The starting design is an antibody Fv set against a largely helical face of bacterial Stage V sporulation protein S.

Target: MEAMKLKVAAASNPKSVAGSIASNTREDKQVEIVVMGPQAVNQAMKAIAIAREYLKGDNVDIVCRPEFMHLELEGEQKSAMKIVIIPDSRAQ

Starting design: VH: EVQLVQSGAEVKKPGESLKISCKGSGYTFTHYPIGWVRQMPGKGLEWMGIIYLKNSDTRYSPSFQGQVTISADKSITTAYLQWSSLKASDTAMYYCARNGDIPPQLYAHWGQGTLVTVSS VL: DIVMTQTPLSSPVTLGQPASISCRSSQSLVSNNGVTLLYWLQQRPGQPPRLLIYEVSNRLSGVPDRFSGSGAGTDFTLKISRVEAEDVGVYYCMQNYNGVITFGGGTKVEIK

In silico complex, binder last:
Amino acid sequence: MEAMKLKVAAASNPKSVAGSIASNTREDKQVEIVVMGPQAVNQAMKAIAIAREYLKGDNVDIVCRPEFMHLELEGEQKSAMKIVIIPDSRAQ
Amino acid sequence: EVQLVQSGAEVKKPGESLKISCKGSGYTFTHYPIGWVRQMPGKGLEWMGIIYLKNSDTRYSPSFQGQVTISADKSITTAYLQWSSLKASDTAMYYCARNGDIPPQLYAHWGQGTLVTVSS
Amino acid sequence: DIVMTQTPLSSPVTLGQPASISCRSSQSLVSNNGVTLLYWLQQRPGQPPRLLIYEVSNRLSGVPDRFSGSGAGTDFTLKISRVEAEDVGVYYCMQNYNGVITFGGGTKVEIK
């Protein structure tokens, strides 16, 4: 199983991120989104909602599971969130 | 390179059966649905239906429901459009199409078309 | 089914002059997620259709910038700022709001 990690920032474009979520989901790659801070979380949630629209054309839906994670950046430990994208098999 | 290669032109008589094909290559076949589009001589485009290749579900335009069968053989990466009994009004060009690699790009890849001529 | 109405039926144009093609849908094409599911195809003589523009205004890679799409809700426009000989063909709008795709009737662009 191949996982795709997507770093999403406060300035990220939700439609661009949604395209990445949808294309990787279509190709059976597990998608994990990494965010730090509330604005990045907001952009990721918007992107997930848009990705659901993109995936309707493939007869696929998705749900997500948030998890806490910690990163070490330049010697500092920072709090982050990992959002795991899960194809919704009930819709299949 | 993504390619959709369709079977060759057909000349048939009314009442005959026919199955035309669309072979996908250059990508993982089951990741992308295949749609079928009819174009009658000198006319516009008409969506016929789609097959979702992960589970072989089909969806038809209301105008084509019960008129054709869409199917696939995943082992040879090929989608099919078939008639049990052709009519003269089935004379048309038939295209298969696939979405682009970027999900919002609806039907970015097209087959070359299969001309079906049905005449008595 | 969502009805897509294109005007004009034919658009004869002098080389280098603009062309404008209108497409109207029988209902809004804006999804609950804010995506507008309107597309433009080009079909050159003797060729399969080619996707030009997705989601109203986004050009595919390789589509010249003289092609632009605009519109909202139910009214959409494709413009060619300076028609070239290679732009001869039939243009179709296409929608996929509810998974049942429909096309406009087509607009023939030709050189006069």

Binder residues are marked HC (heavy chain) or LC (light chain) and numbered sequentially along each chain. HC His31, Tyr32 and Lys54 gather around target Arg26, Glu27 and Asp28, while HC Tyr52 rests on target Asp58 and Asn59. In CDR-H3, the HC Gly100 backbone hydrogen-bonds to target Arg26, and HC Pro103 and Pro104 lie against target Tyr54. LC Ser31, Asn33 and Val35 meet target Glu53.

All structures and outcomes here are computed predictions, unconfirmed by experiment. Each mutant is compared with its parent, the best design so far.

## HC His31→Ile + HC Lys54→Ser

The mutant HC His31→Ile + HC Lys54→Ser ranks far worse than the parent. Both original residues engage target Asp28, the histidine by a hydrogen bond and the lysine by a salt bridge. Isoleucine has no polar side chain and serine is short and uncharged, so lost polar pairing is a plausible cause, although the mutant cannot be placed reliably.

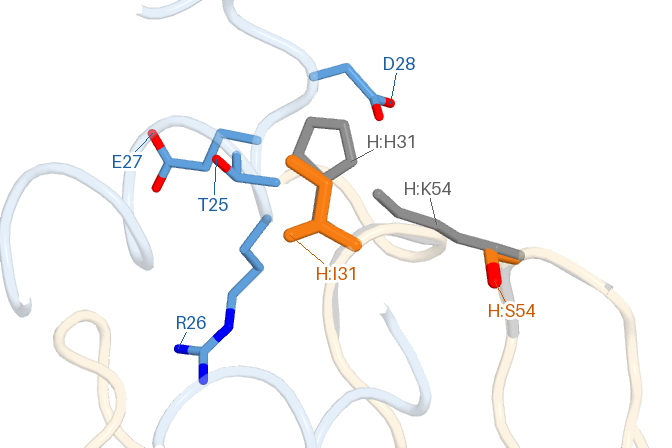
HC His31→Ile + HC Lys54→Ser laid onto the parent's pose, with old side chains gray, new ones orange, and target Thr25, Arg26, Glu27 and Asp28 blue. Dashes in these pictures mark polar contacts in a single prediction; the text counts only contacts that most of the models share.

## HC His31→Ile + HC Pro103→Gly

Pairing HC His31→Ile + HC Pro103→Gly gives a large predicted loss. The proline ring fits against target Gly19, Ala22, Ser23, Arg26 and Tyr54. Glycine removes that surface and probably loosens CDR-H3. No dependable binding mode emerges, and the shares of the two replacements cannot be separated.

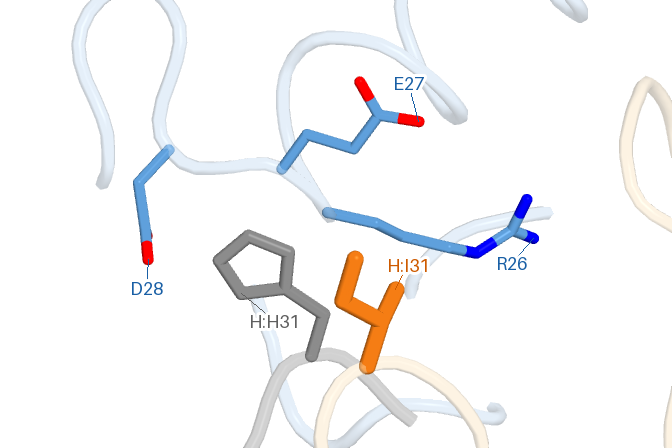
HC His31→Ile beside target Arg26, Glu27 and Asp28.

## HC Asp101→Trp

With HC Asp101→Trp, the design scores far below the parent. This CDR-H3 aspartate only grazes target Ser23 and Arg26, yet the mutant's position on the target becomes uncertain. The indole may be too bulky here, or the negative charge may matter near the arginine.

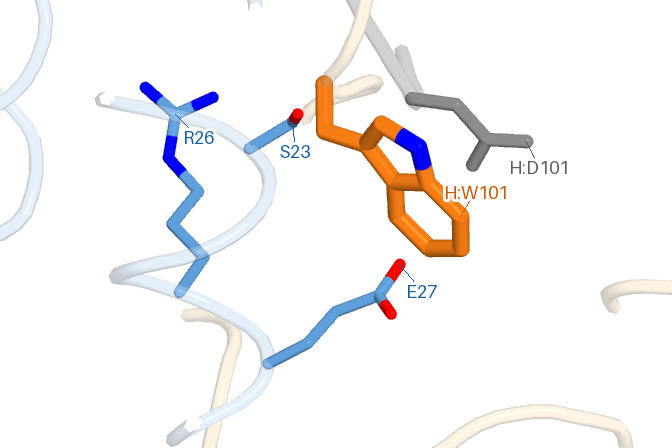
HC Asp101→Trp with target Ser23, Arg26 and Glu27.

## HC Leu106→Pro

HC Leu106→Pro ranks better and becomes the parent. Neither residue keeps contact with the target, and target Glu53 actually loses its hydrogen bond from LC Asn33 and its packing with LC Val35. The contacts therefore do not explain the gain. Proline restricts the backbone and may favor a useful CDR-H3 shape.

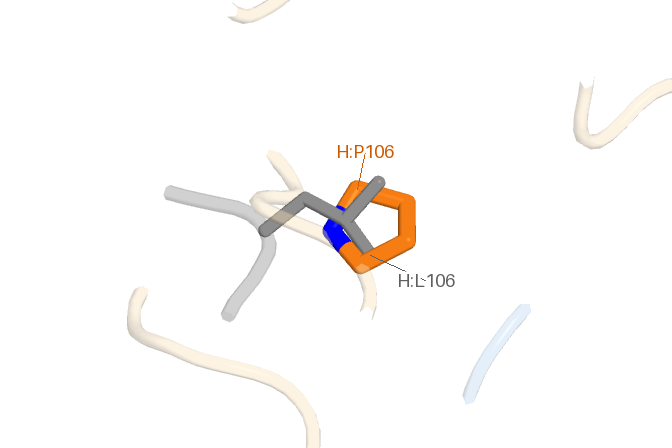
HC Leu106→Pro, with no target residue near enough to draw.

## HC Thr30→Lys + LC Asn96→Glu

HC Thr30→Lys + LC Asn96→Glu brings a predicted gain, and both replacements are carried forward. Where the CDR-H1 threonine has no lasting contact, the longer, positive lysine forms a salt bridge with target Asp28. The CDR-L3 glutamate merely brushes target Gly57. The salt bridge is an appealing explanation, but neither replacement is tested alone.

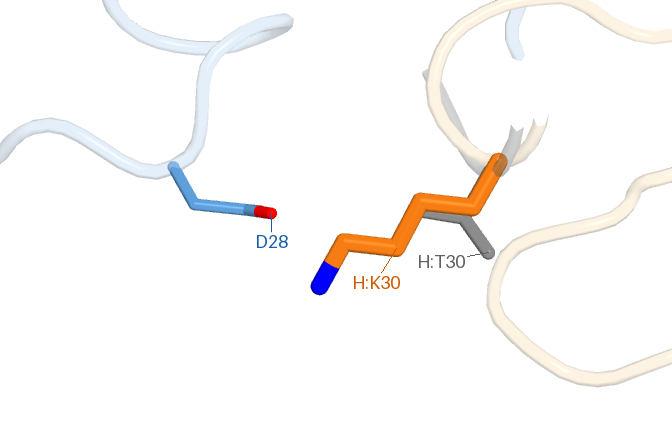
HC Thr30→Lys and target Asp28.

## HC Asp57→Trp

The HC Asp57→Trp mutant scores below the parent. In CDR-H2, the aspartate's glancing contact with target Asn59 becomes fuller packing by the indole. Added contact does not help here, perhaps because a large aromatic group suits this polar edge poorly.

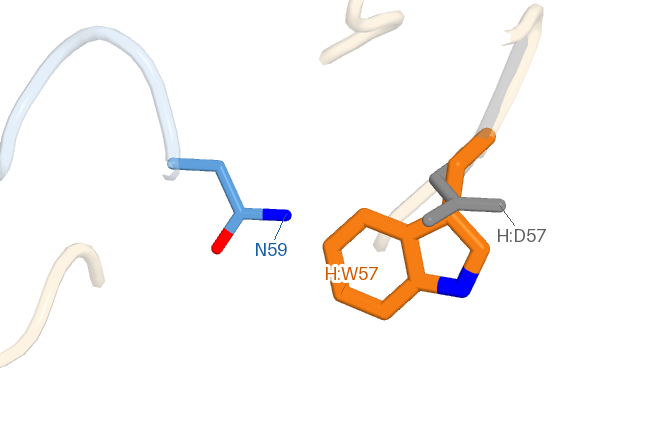
HC Asp57→Trp next to target Asn59.

## HC Asp101→Glu + LC Asn98→Asp

HC Asp101→Glu + LC Asn98→Asp leaves the ranking about level, and the parent stays. The glutamate skims target Arg26 as the aspartate does, while LC residue 98 gives up a faint contact with target Lys56. Unless opposing effects cancel, HC position 101 appears to tolerate a longer side chain that remains acidic.

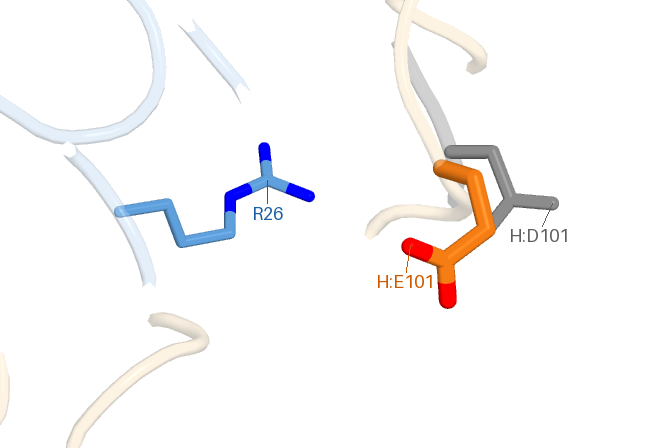
HC Asp101→Glu near target Arg26.

## HC Asp57→Lys

HC Asp57→Lys scores about the same as the parent and is not kept. Lysine, like aspartate, makes only marginal contact with target Asn59. Indifference to a charge reversal suggests that no important ion pair depends on this position.

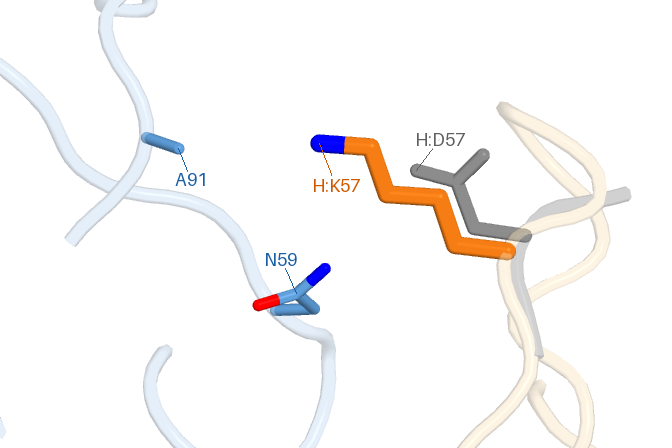
HC Asp57→Lys with target Asn59 and Ala91.

## HC Asp57→Glu

HC Asp57→Glu yields no clear predicted change, so the parent stands. One methylene longer than aspartate, glutamate reaches target Asn59 and hydrogen-bonds to it. A bond at the rim of an interface may do little more than replace one to water.

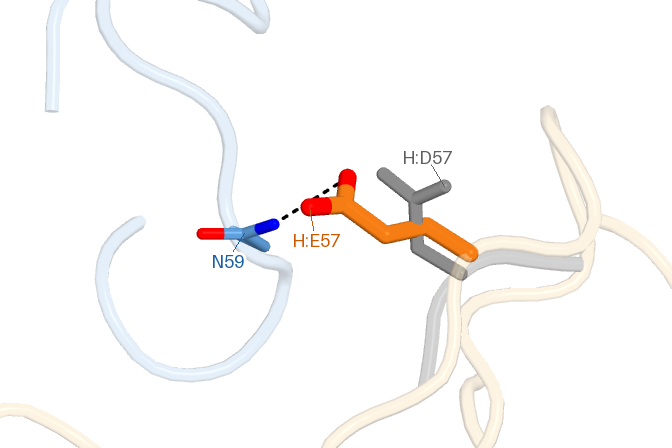
HC Asp57→Glu beside target Asn59.

## HC Asp57→Lys + HC Ile102→Lys

The combination HC Asp57→Lys + HC Ile102→Lys scores above the parent and takes its place. HC Lys57 only grazes target Asn59 and Gln92. In CDR-H3, the isoleucine lies against target Ala22, Arg26 and Tyr54, whereas its replacement holds no steady contact. Meanwhile HC Pro103 settles onto target Ala22 and Ser23, HC Tyr32 recovers its hydrogen bond to target Glu27, and LC Asn33 loses its packing against target Glu53.

Since HC Asp57→Lys alone is neutral, the gain points to HC Lys102, by itself or in combination. Removing the branched isoleucine may let its neighbors seat more closely.

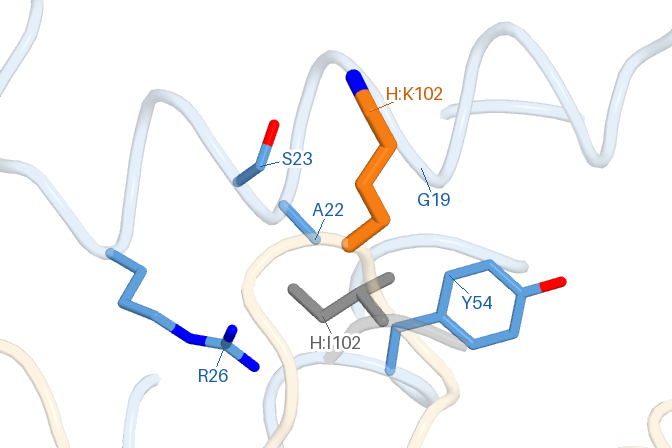
HC Ile102→Lys with target Gly19, Ala22, Ser23, Arg26 and Tyr54.

## HC Tyr32→Lys + HC Tyr52→Gly

For HC Tyr32→Lys + HC Tyr52→Gly, the predicted loss is large. In the parent, HC Tyr32 lies against target Arg26 and hydrogen-bonds to target Glu27, while HC Tyr52 covers target Asp58 and Asn59. The mutant finds no convincing placement, plausibly because two broad aromatic surfaces disappear at once.

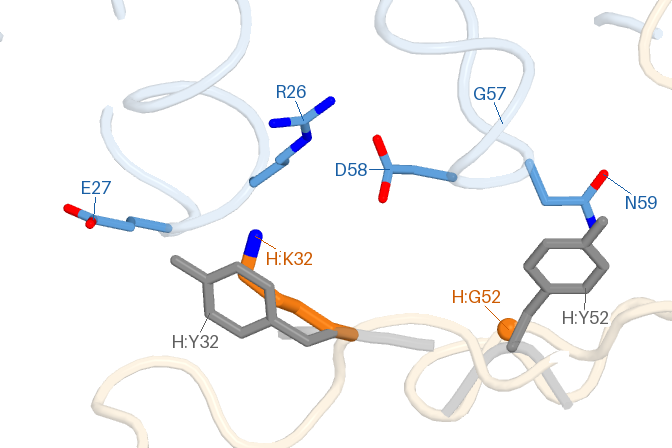
HC Tyr32→Lys + HC Tyr52→Gly among target Arg26, Glu27, Gly57, Asp58 and Asn59.

## HC Tyr32→Ala + LC Asn33→Glu

HC Tyr32→Ala + LC Asn33→Glu ranks far worse. Alanine lacks the tyrosine's ring and hydroxyl. The CDR-L1 asparagine rests on target Ala49 and hydrogen-bonds to its backbone, and glutamate there could be repelled by nearby target Glu53. Either change might be responsible, and the modelled complex is too uncertain to show new contacts.

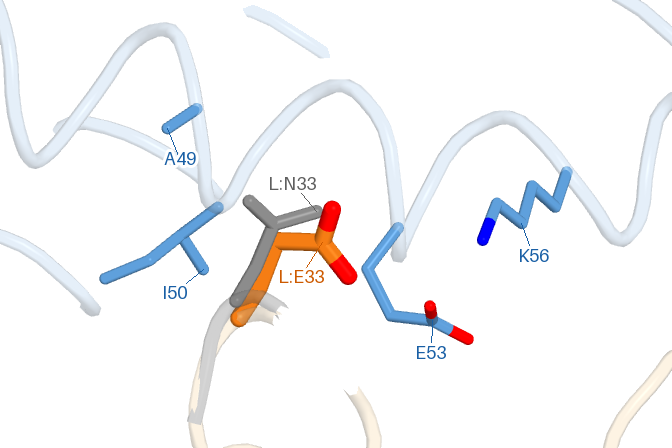
LC Asn33→Glu with target Ala49, Ile50, Glu53 and Lys56.

## HC Asn99→Leu

HC Asn99→Leu ranks alongside the parent and is not adopted. This CDR-H3 position trades light contacts with target Arg26, Gly57 and Asp58 for firmer packing on the arginine. Elsewhere LC Glu55 gains packing with target Lys15, and LC Leu37 loses it with target Glu53. These shifts may offset one another.

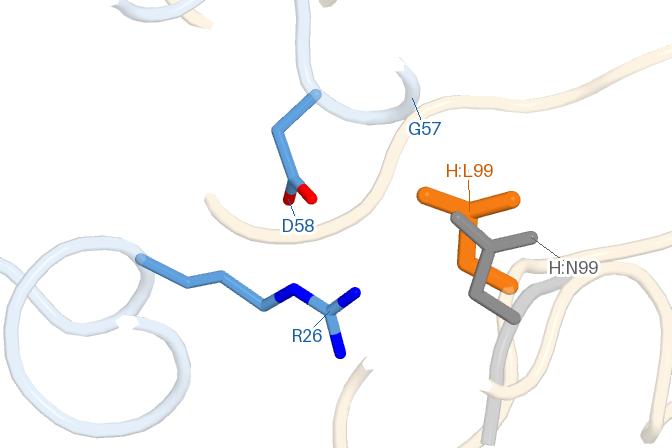
HC Asn99→Leu near target Arg26, Gly57 and Asp58.

## HC Pro33→Asn

HC Pro33→Asn produces a predicted loss. The CDR-H1 proline sits against target Asp58. Asparagine hydrogen-bonds to that residue and to the target Gly57 backbone, and HC Asn99 also gains a bond to target Asp58. However, the bonds from HC Tyr32 to target Glu27 and from HC Lys54 to the target Thr25 backbone disappear, as does LC Val35's packing on target Ile50. The new local bonds seem to come at the expense of the wider fit.

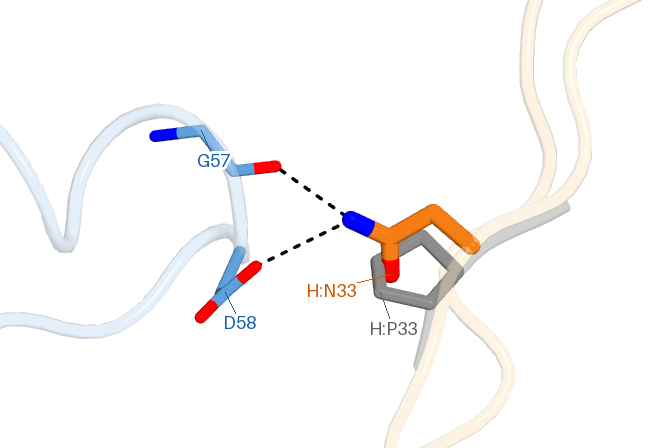
HC Pro33→Asn with target Gly57 and Asp58.

## HC Tyr52→Phe + HC Gly100→Leu

The mutant HC Tyr52→Phe + HC Gly100→Leu scores far below the parent. Phenylalanine still covers target Asp58 and Asn59, and leucine keeps the backbone hydrogen bond to target Arg26. What changes is that HC Asp101 comes close to target Glu27, setting two negative charges together. A side chain in place of glycine may distort CDR-H3, though a cost from the missing tyrosine hydroxyl cannot be excluded.

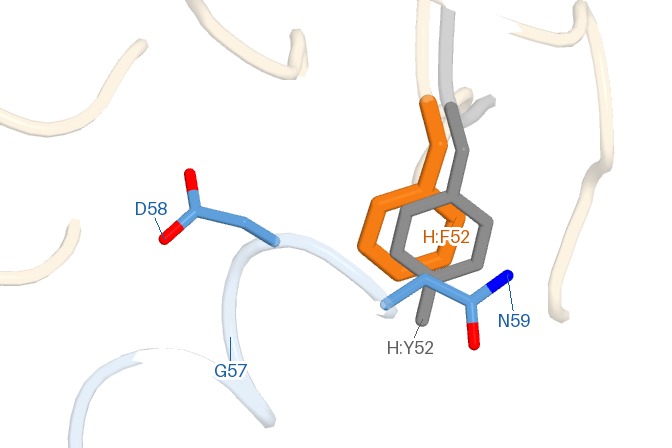
HC Tyr52→Phe beside target Gly57, Asp58 and Asn59.

## HC Tyr32→Ala + LC Leu37→Asn

HC Tyr32→Ala + LC Leu37→Asn gives a large predicted loss. Alanine keeps neither of the tyrosine's contacts, and LC residue 37 exchanges packing on target Glu53 for a hydrogen bond. CDR-H1 appears to shift: HC Thr28 bonds to target Glu27 and HC Phe29 meets target Arg26 and Asp58, while HC His31 lets go of target Glu27 and Asp28. HC Lys54 also loses its bond to the target Thr25 backbone. The tyrosine may hold this region in register, although it is never replaced alone.

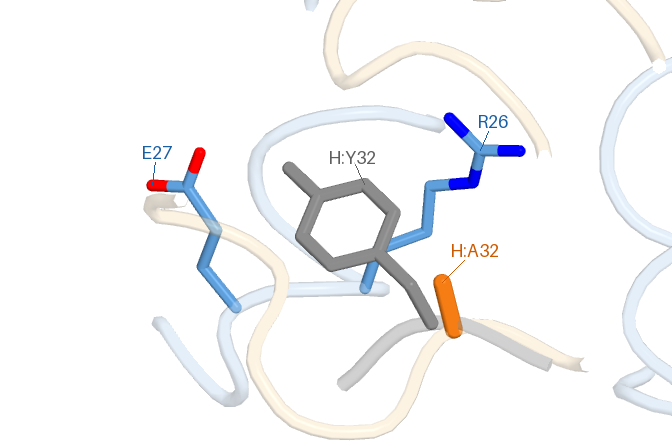
HC Tyr32→Ala with target Arg26 and Glu27.

## The resulting design and the target's preferences

The best design carries HC Thr30→Lys + HC Asp57→Lys + HC Ile102→Lys + HC Leu106→Pro + LC Asn96→Glu. It ranks far better than the start, with moderate confidence in its predicted interface.

Final design: VH: EVQLVQSGAEVKKPGESLKISCKGSGYTFKHYPIGWVRQMPGKGLEWMGIIYLKNSKTRYSPSFQGQVTISADKSITTAYLQWSSLKASDTAMYYCARNGDKPPQPYAHWGQGTLVTVSS VL: DIVMTQTPLSSPVTLGQPASISCRSSQSLVSNNGVTLLYWLQQRPGQPPRLLIYEVSNRLSGVPDRFSGSGAGTDFTLKISRVEAEDVGVYYCMQEYNGVITFGGGTKVEIK

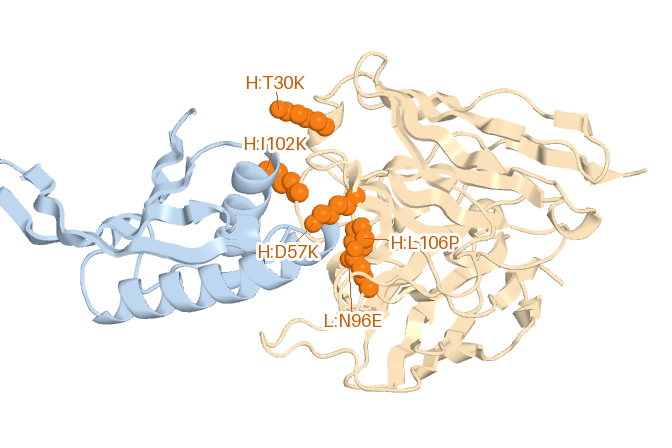
The final complex, with the target pale blue, the binder pale orange and side chains that differ from the start as orange spheres.

None of these replacements is among the main final contacts, not even HC Lys30 with its earlier salt bridge. The predictions thus favor keeping the contact core and adjusting its surroundings.

That core offers target Asp28 a hydrogen-bonding partner and a positive charge, HC His31 and Lys54. It sets aromatic HC Tyr32 against target Arg26 and Glu27, and HC Tyr52 and Pro33 against target Asp58. Compact HC Gly100, Pro103 and Pro104 fit around target Arg26 and Tyr54. LC Ser31, Asn33, Val35 and Leu37 supply small polar and aliphatic groups along target Ala49 to Tyr54, while LC Glu55 pairs with target Lys15 and LC Asn98 bonds to target Lys56. Evidence for the core comes mostly from paired replacements or from contacts alone.

Around it, the predictions favor proline at HC 106, an acid at HC 101, and lysine over isoleucine at HC 102, at least alongside HC Lys57. HC 57 accepts either charge. They disfavor tryptophan at HC 57 or 101, stripping away the core's rings, crowding an acid against target Glu27, and adding hydrogen bonds at the cost of established ones.